Scientist: The target is acylphosphatase from Fervidobacterium nodosum: MLEVWKKWNVRGVVQGVGFRHFVKNVARAIGVRGYVKNEDDGSVTIVAGGNDEQIKELFRRIMEGNGWSYISDYDEIDLPKQEYKDFHVEF

The starting minibinder is: DARRKMRELLDMVAASPPEMGSPEAERFRARFARLYGAEVDDAELERLLRIFERQLEYGVPPD

Modelled complex:
Amino acid sequence: MLEVWKKWNVRGVVQGVGFRHFVKNVARAIGVRGYVKNEDDGSVTIVAGGNDEQIKELFRRIMEGNGWSYISDYDEIDLPKQEYKDFHVEF
Amino acid sequence: DARRKMRELLDMVAASPPEMGSPEAERFRARFARLYGAEVDDAELERLLRIFERQLEYGVPPD
Repeated sequence: MLEVWKKWNVRGVVQGVGFRHFVKNVARAIGVRGYVKNEDDGSVTIVAGGNDEQIKELFRRIMEGNGWSYISDYDEIDLPKQEYKDFHVEF
Repeated sequence: DARRKMRELLDMVAASPPEMGSPEAERFRARFARLYGAEVDDAELERLLRIFERQLEYGVPPD
């Protein structure tokens, strides 16, 4: 099965609003592997691996938010295969 | 810093809950644009106002 790996950097009202735990919970429920991390500049980085359907679903949920977050902008790049076995909050 | 930006916007909403179309809502839009570098349309502004009102009423989830 073909795996897709993406890195997103999201900006907006994304720190201090429970966003990292929201991303982790959704990713784990879908079966996406990787991590989410707050960056010092106020943005959040998400590394995500799974099949195309899983990645599209995670992205849709991230953009919808948890009722407290608001994404004003984002970047997306493709990554080579990563070795994450689960999804974690990084510090 | 993200906490300072959020505090500024929360203080504006707490002083007088902005309604769509009001001068308060336009001040919030302008301040959001300055703080986050993003222009928002009316639909997005309404969503943001609800988000900040929710923070005041219920707080935020743990980080």

Colleague: All structures and binding outcomes here are computed predictions, not measurements.

Scientist: The first candidate is L48S/I51N/P61V. In the binder's third helix, L48 rests on target Y70 and I51 on W68, while loop residue P61 touches target V17 and W68. What's the effect on binding?

Colleague: Strongly negative in the prediction, with no reliable bound arrangement. Small polar side chains probably cover those aromatic rings poorly, though losing the proline may also matter.

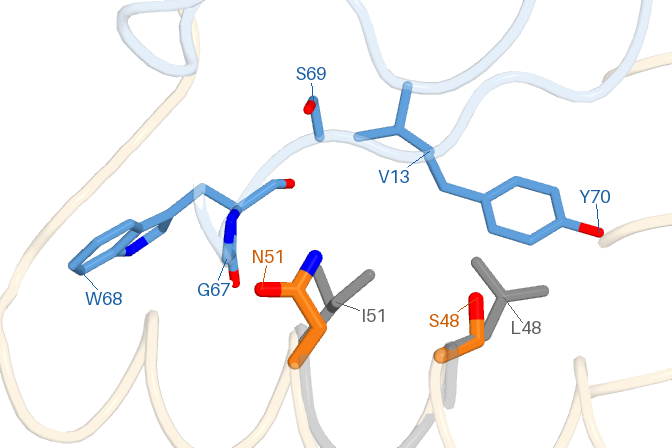
Binder I51N/L48S overlaid on the earlier pose near target W68 and Y70, with old side chains gray, new ones orange and target residues blue. Only one of the repeated predictions is pictured each time, with dashes for its possible hydrogen bonds; the text follows the consensus of the predictions, so the two can differ.

Scientist: In R54D/P61L/P62Y, the binder gives up R54, which lies against target W68, along with P61 and its neighbor P62, which grazes target G18 and H21. Does that weaken or strengthen the association?

Colleague: It's predicted to weaken it greatly, leaving the new contacts uncertain. Prolines restrict backbone motion, so replacing both may loosen the binder's tail, and aspartate lacks arginine's reach across a ring.

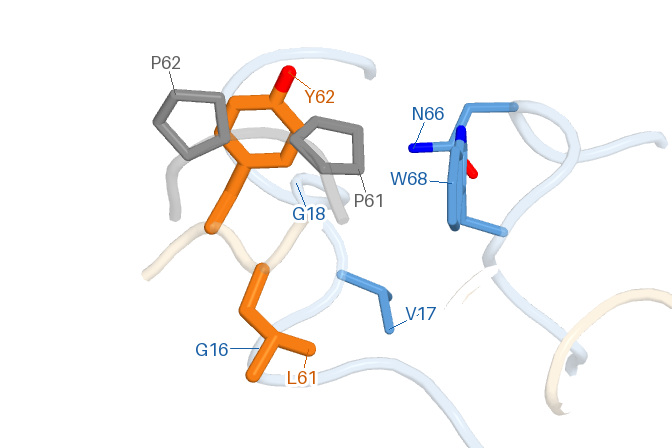
Binder P62Y/P61L beside target V17, G18 and W68.

Scientist: Binder R47, in the third helix, hydrogen-bonds to the backbone of target E64. R47V/I51F/P61V replaces it and both I51 and P61, partners of target W68. Is that bad news?

Colleague: Yes, predicted binding suffers badly, and no convincing pose emerges. Valine can't make that side-chain bond, and phenylalanine may crowd the tryptophan. Every candidate so far replaces binder P61, though never alone.

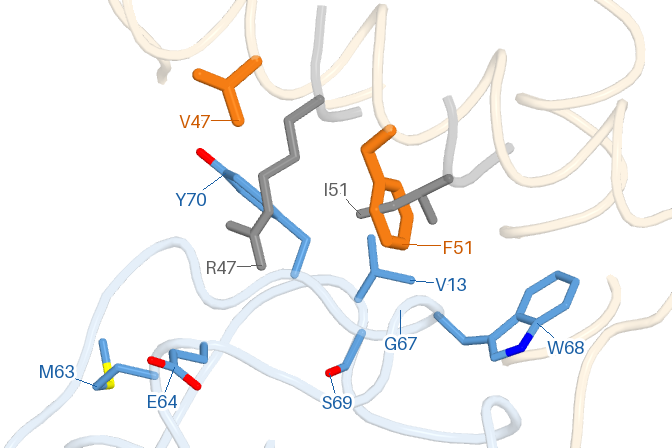
Binder I51F/R47V near target E64, W68 and Y70.

Scientist: Next is Y36F/V40N/R54Y. The binder's second-helix Y36 touches target G12 and V13, its loop residue V40 brushes target Y70, and its R54 meets target W68. True or false: this binds less well than the start?

Colleague: True, far less well by prediction. The binder has no dependable placement, so contacts can't tell us which substitution is responsible.

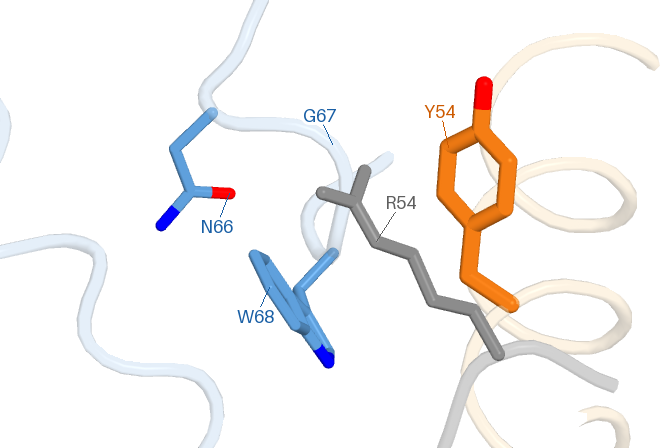
Binder R54Y overlaid on the earlier pose near target G67 and W68.

Scientist: M6S/E44W/L48W changes the binder's first-helix M6, which touches target V17, and its third-helix E44 and L48. Both lie against target Y70, with E44 hydrogen-bonding to it. Better, worse or tie?

Colleague: Much worse in the model, without a trustworthy complex. Two tryptophans may be too bulky around the tyrosine, while serine offers little nonpolar surface.

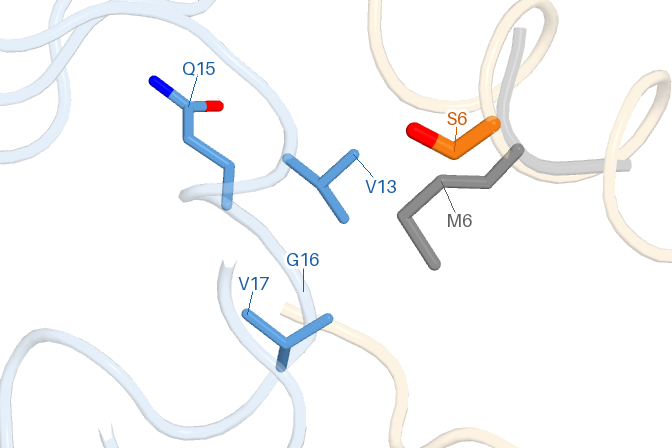
Binder M6S overlaid on the earlier pose beside target V13 and V17.

Scientist: What's the effect of M6I alone, replacing that same methionine against target V17?

Colleague: Positive for predicted binding, making this the best design so far. Binder I6 sits on target V13 and G16. Binder A2 now reaches target Q15, and binder Q55 lies against target W68 and hydrogen-bonds to its backbone. A shorter, branched hydrophobic side chain may let the helices settle closer to the target.

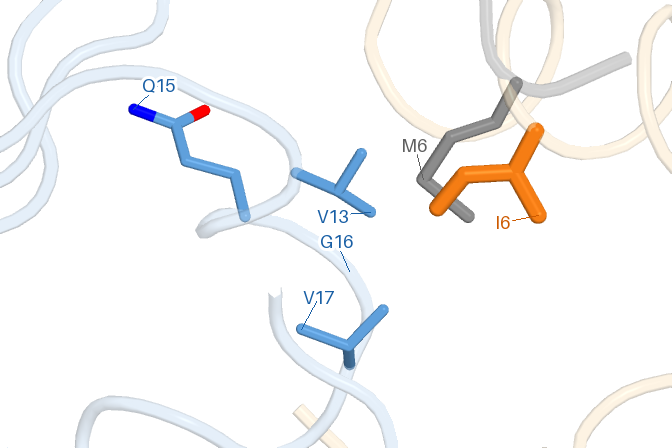
Binder M6I with target V13, Q15, G16 and V17.

Scientist: Building on that, I6V/R47M/Q55K alters the binder residues that touch target V13 and G16, bond to E64, and bond to W68, respectively. Weaker or stronger?

Colleague: Far weaker, the prediction says, and the pose is unresolved. Trimming the isoleucine while changing both hydrogen-bonding residues could disturb several anchors at once.

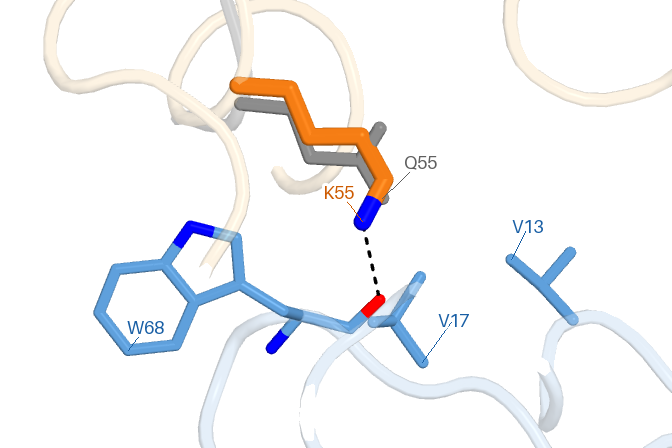
Binder Q55K near target V13, V17 and W68.

Scientist: Consider Y36S/F52D/D63E. Binder Y36 and third-helix F52 both cover target V13. The binder's terminal D63 touches target G16, bonds to its backbone and forms a salt bridge with target R20. Frankly, is this bad for binding?

Colleague: Yes, computed binding drops steeply, with no credible pose. Glutamate keeps the charge, so I suspect the loss of aromatic cover over target V13, though its extra length might hurt too.

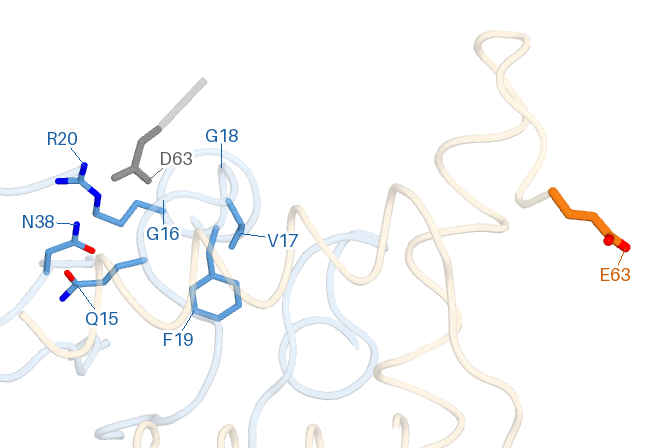
Binder D63E overlaid on the earlier pose near target G16 and R20.

Scientist: R47F/R54T/D63N replaces the binder's arginines at target E64 and W68, plus its aspartate at target G16 and R20. True or false: it falls short of the best design so far?

Colleague: True, by a wide predicted margin, and no contacts can be trusted. Asparagine resembles aspartate in shape but can't form a salt bridge. That could contribute, as could threonine's short reach.

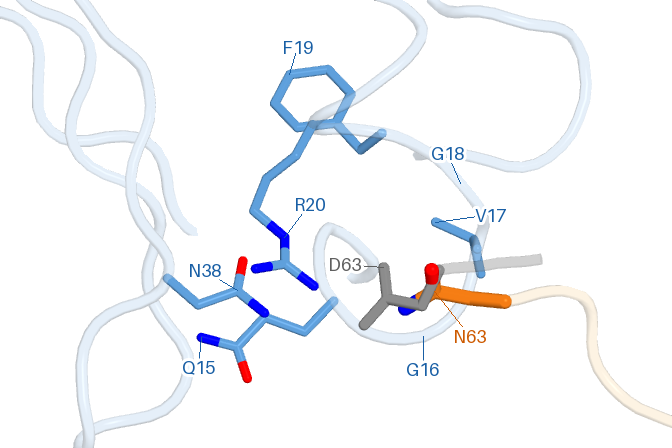
Binder D63N beside target G16, G18 and R20.

Scientist: V60P changes a binder loop residue that leans on target V17 and W68. How would you tag it: better, worse or tie?

Colleague: A predicted tie, so it isn't carried forward. Binder P60 only skims target G16 and W68. Perhaps a stiffer backbone offsets the lighter contact.

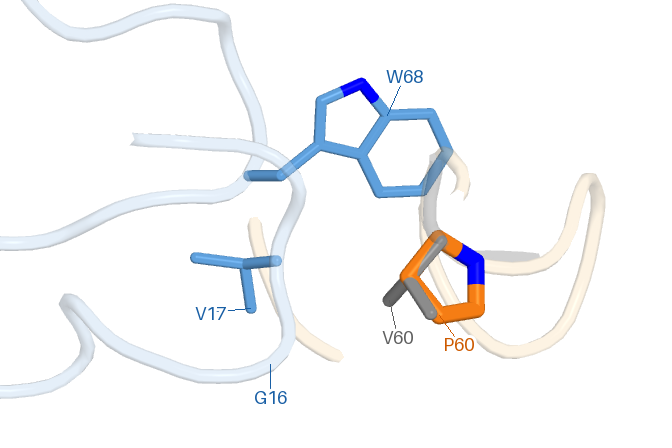
Binder V60P with target G16, V17 and W68.

Scientist: In R47M/L48F/P62N, the outgoing arginine bonds to target E64, the leucine touches target Y70, and the proline brushes target G18 and H21. What's the effect?

Colleague: Sharply negative, as modelled, with no settled arrangement. Phenylalanine may fit poorly beside the tyrosine, but the lost hydrogen bond and a freer tail are also possible causes.

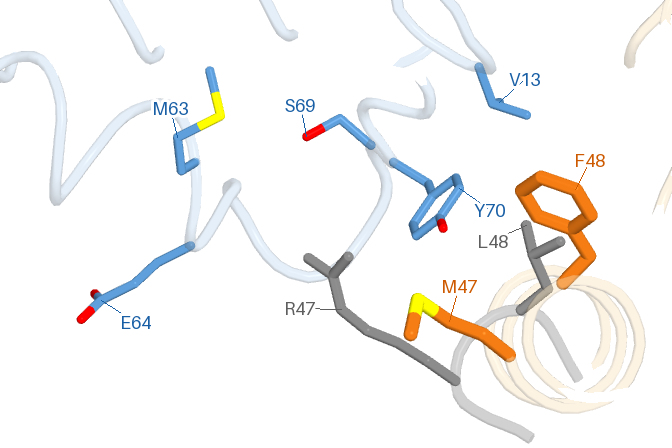
Binder R47M/L48F near target E64 and Y70.

Scientist: Now E44Q/Q55I/V60P. Binder E44 bonds to target Y70, binder Q55 to the backbone of target W68, and binder V60 touches target V17 and W68. Does the association weaken or strengthen?

Colleague: It's predicted to strengthen, and all three substitutions are kept. Binder Q44 and I55 rest on target Y70 and W68, respectively, without those hydrogen bonds. Binder P60 meets target V17, and binder R47 gains contact with target Y70. Nonpolar cover on the tryptophan may outweigh a lost bond. V60P alone ties, so the gain presumably needs at least one of its companions.

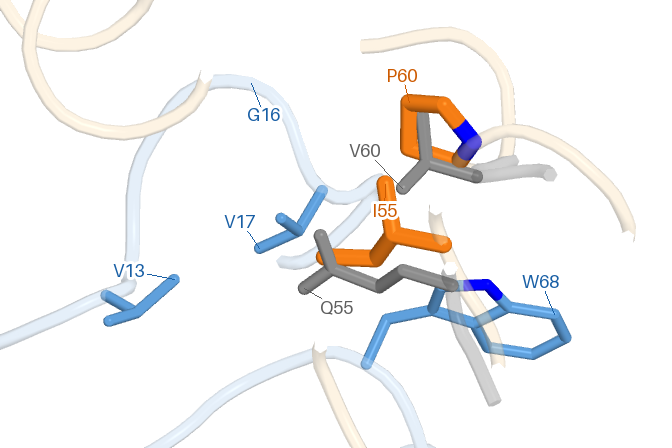
Binder V60P/Q55I beside target V17 and W68.

Scientist: From there, Q44M swaps the binder's glutamine against target Y70 for methionine. Is that bad news?

Colleague: Yes, expected binding falls a long way. Binder M44 still touches target Y70, but binder F32 loses that ring, and binder D63 loses its backbone bond to target H21. Since glutamate and glutamine are both tolerated, this position seems to prefer a polar tip, and methionine may shift how the whole binder sits.

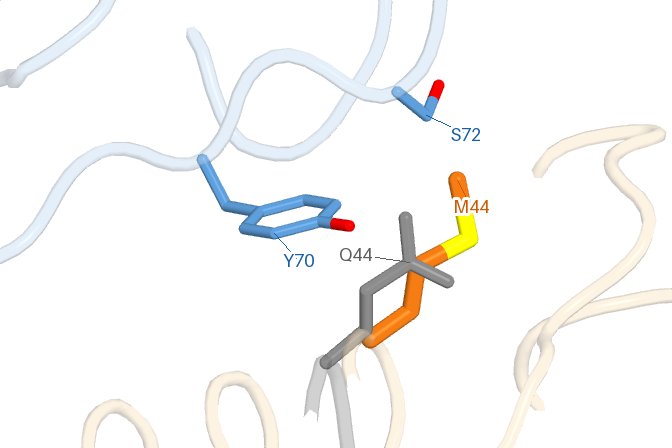
Binder Q44M with target Y70 and S72.

Scientist: Y36F alone removes the hydroxyl from the binder ring over target G12 and V13. True or false: it no longer matches the best design so far?

Colleague: True, it's predicted to bind less well. Binder F36 keeps both partners, and binder P61 even gains target G18, so the contacts don't explain the decline. The hydroxyl may suit a partly water-exposed spot.

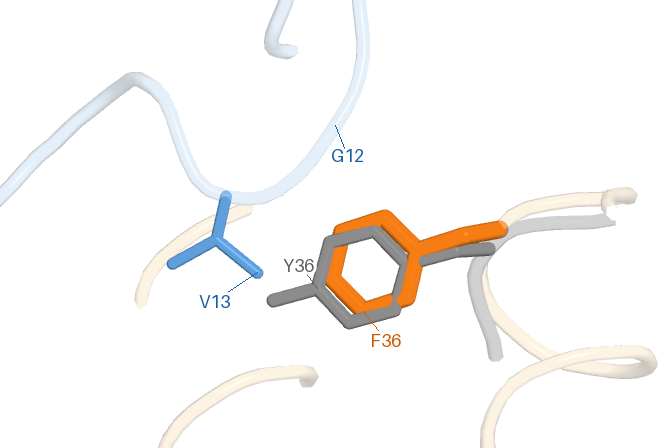
Binder Y36F against target G12 and V13.

Scientist: At this stage, binder I6 touches target V13, binder I51 spans target W68 and Y70, and binder I55 meets that same tryptophan. Is I6Y/I51L/I55V better, worse or a tie?

Colleague: Far worse by computation, and the binder can't be placed reliably. Shape may matter as much as hydrophobicity here: tyrosine is much larger, leucine branches differently and valine is shorter. Their effects can't be separated.

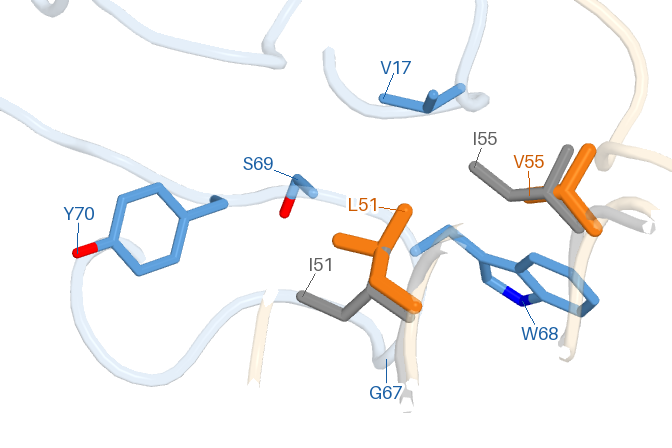
Binder I51L/I55V near target V17, W68 and Y70.

Scientist: Then comes P18V/L48I/R54K. Binder P18 sits in a loop with no lasting target contact, binder L48 touches target Y70, and binder R54 lies on target G67 and W68. What's the effect?

Colleague: Positive, according to the prediction, and this becomes the best design so far. Binder K54 keeps target W68 and hydrogen-bonds to the backbone of G67, while binder I48 stays on target Y70 and binder V18 remains uninvolved. Binder Q44 and D63 gain bonds to target Y70 and the G18 backbone, respectively. Meanwhile, binder I6, I51 and P60 lose their respective contacts with target V13, Y70 and V17. The added bonds plausibly outweigh those losses, but no single substitution can take the credit.

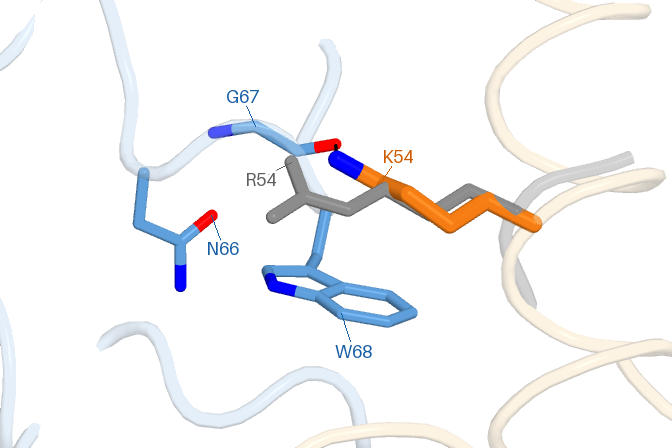
Binder R54K beside target N66, G67 and W68.

Scientist: I48L/K54R/I55E restores the binder's earlier residues facing target Y70 and G67, and replaces its isoleucine on target W68 with glutamate. Weaker or stronger?

Colleague: Much weaker in the model, although all three positions keep their partners. Binder Q44 loses its bond to target Y70, and binder D63 its bond to target G16. Binder I6 moves from target G16 to V13, while binder R3 picks up a bond to target G16. A negative charge against the tryptophan is a plausible cause, but the reversals may contribute.

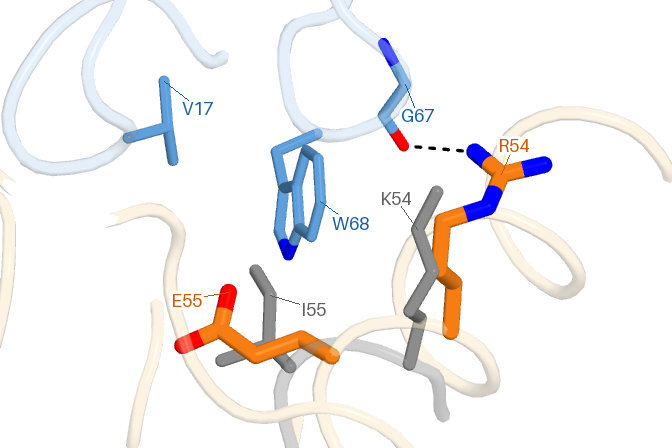
Binder K54R/I55E near target V17, G67 and W68.

Scientist: Take I6D/P62R/D63Y. Binder I6 touches target G16, and binder P62 grazes target G18 and H21. Binder D63 bonds to target G16, G18 and H21 and pairs with R20. Is this bad news?

Colleague: Yes, predicted binding suffers heavily. Binder Y63 merely rests on target H21, binder D6 hardly reaches target V13 and Q15, and binder R62 has no stable partner. Binder F32 also loses target V13. New contacts from binder A2 and R47 to target G42 and E64 don't compensate. Losing both the aspartate's network and a hydrophobic contact probably explains it.

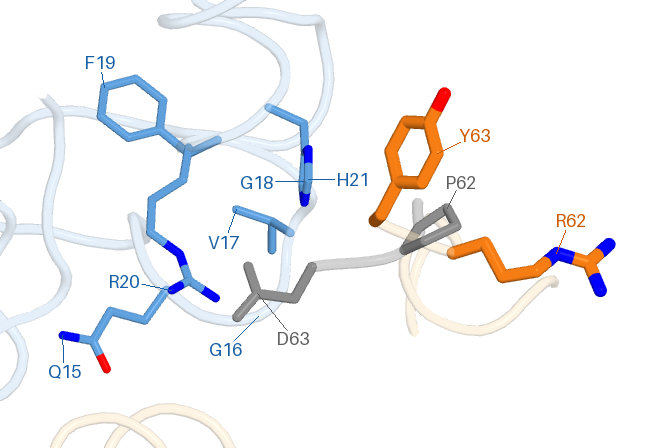
Binder D63Y/P62R near target G16, G18, R20 and H21.

Scientist: Which design comes out best overall?

Colleague: The one carrying M6I/P18V/E44Q/L48I/R54K/Q55I/V60P, which has a confidently modelled interface and is predicted to bind far better than the start: DARRKIRELLDMVAASPVEMGSPEAERFRARFARLYGAEVDDAQLERILRIFEKILEYGPPPD

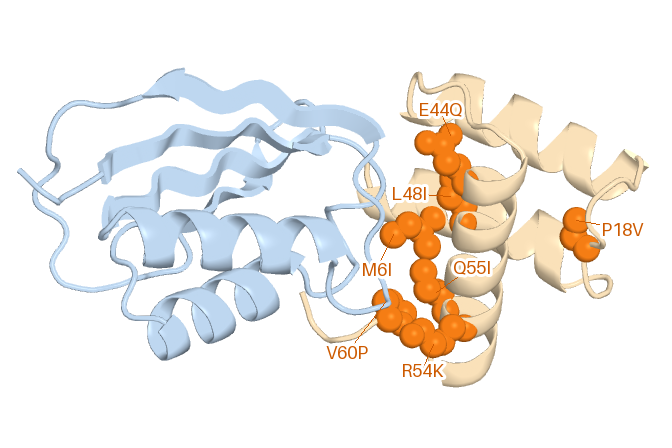
The whole final complex, with the target pale blue, the binder pale orange and side chains that differ from the start as orange spheres.

Scientist: So what does this target want from a binder?

Colleague: The predictions favor close nonpolar cover on target W68, supplied by binder I51, I55 and P61, with binder K54 bonding to the backbone beside it. Around target Y70, they favor binder F32, R47 and a compact aliphatic residue at 48, plus a polar side chain such as glutamine at 44. Binder F32, Y36 and F52 give target V13 aromatic cover, and isoleucine beats methionine at binder position 6. Binder D63 supplies a short acidic side chain for the backbone of target G16 and G18 and the charge of target R20.

The clearest things to avoid on the binder are methionine at 44 and phenylalanine at 36, each tried alone. Combined substitutions argue more tentatively against aromatics at 48, acids at 6, 52, 54 or 55, and replacing P61 or D63.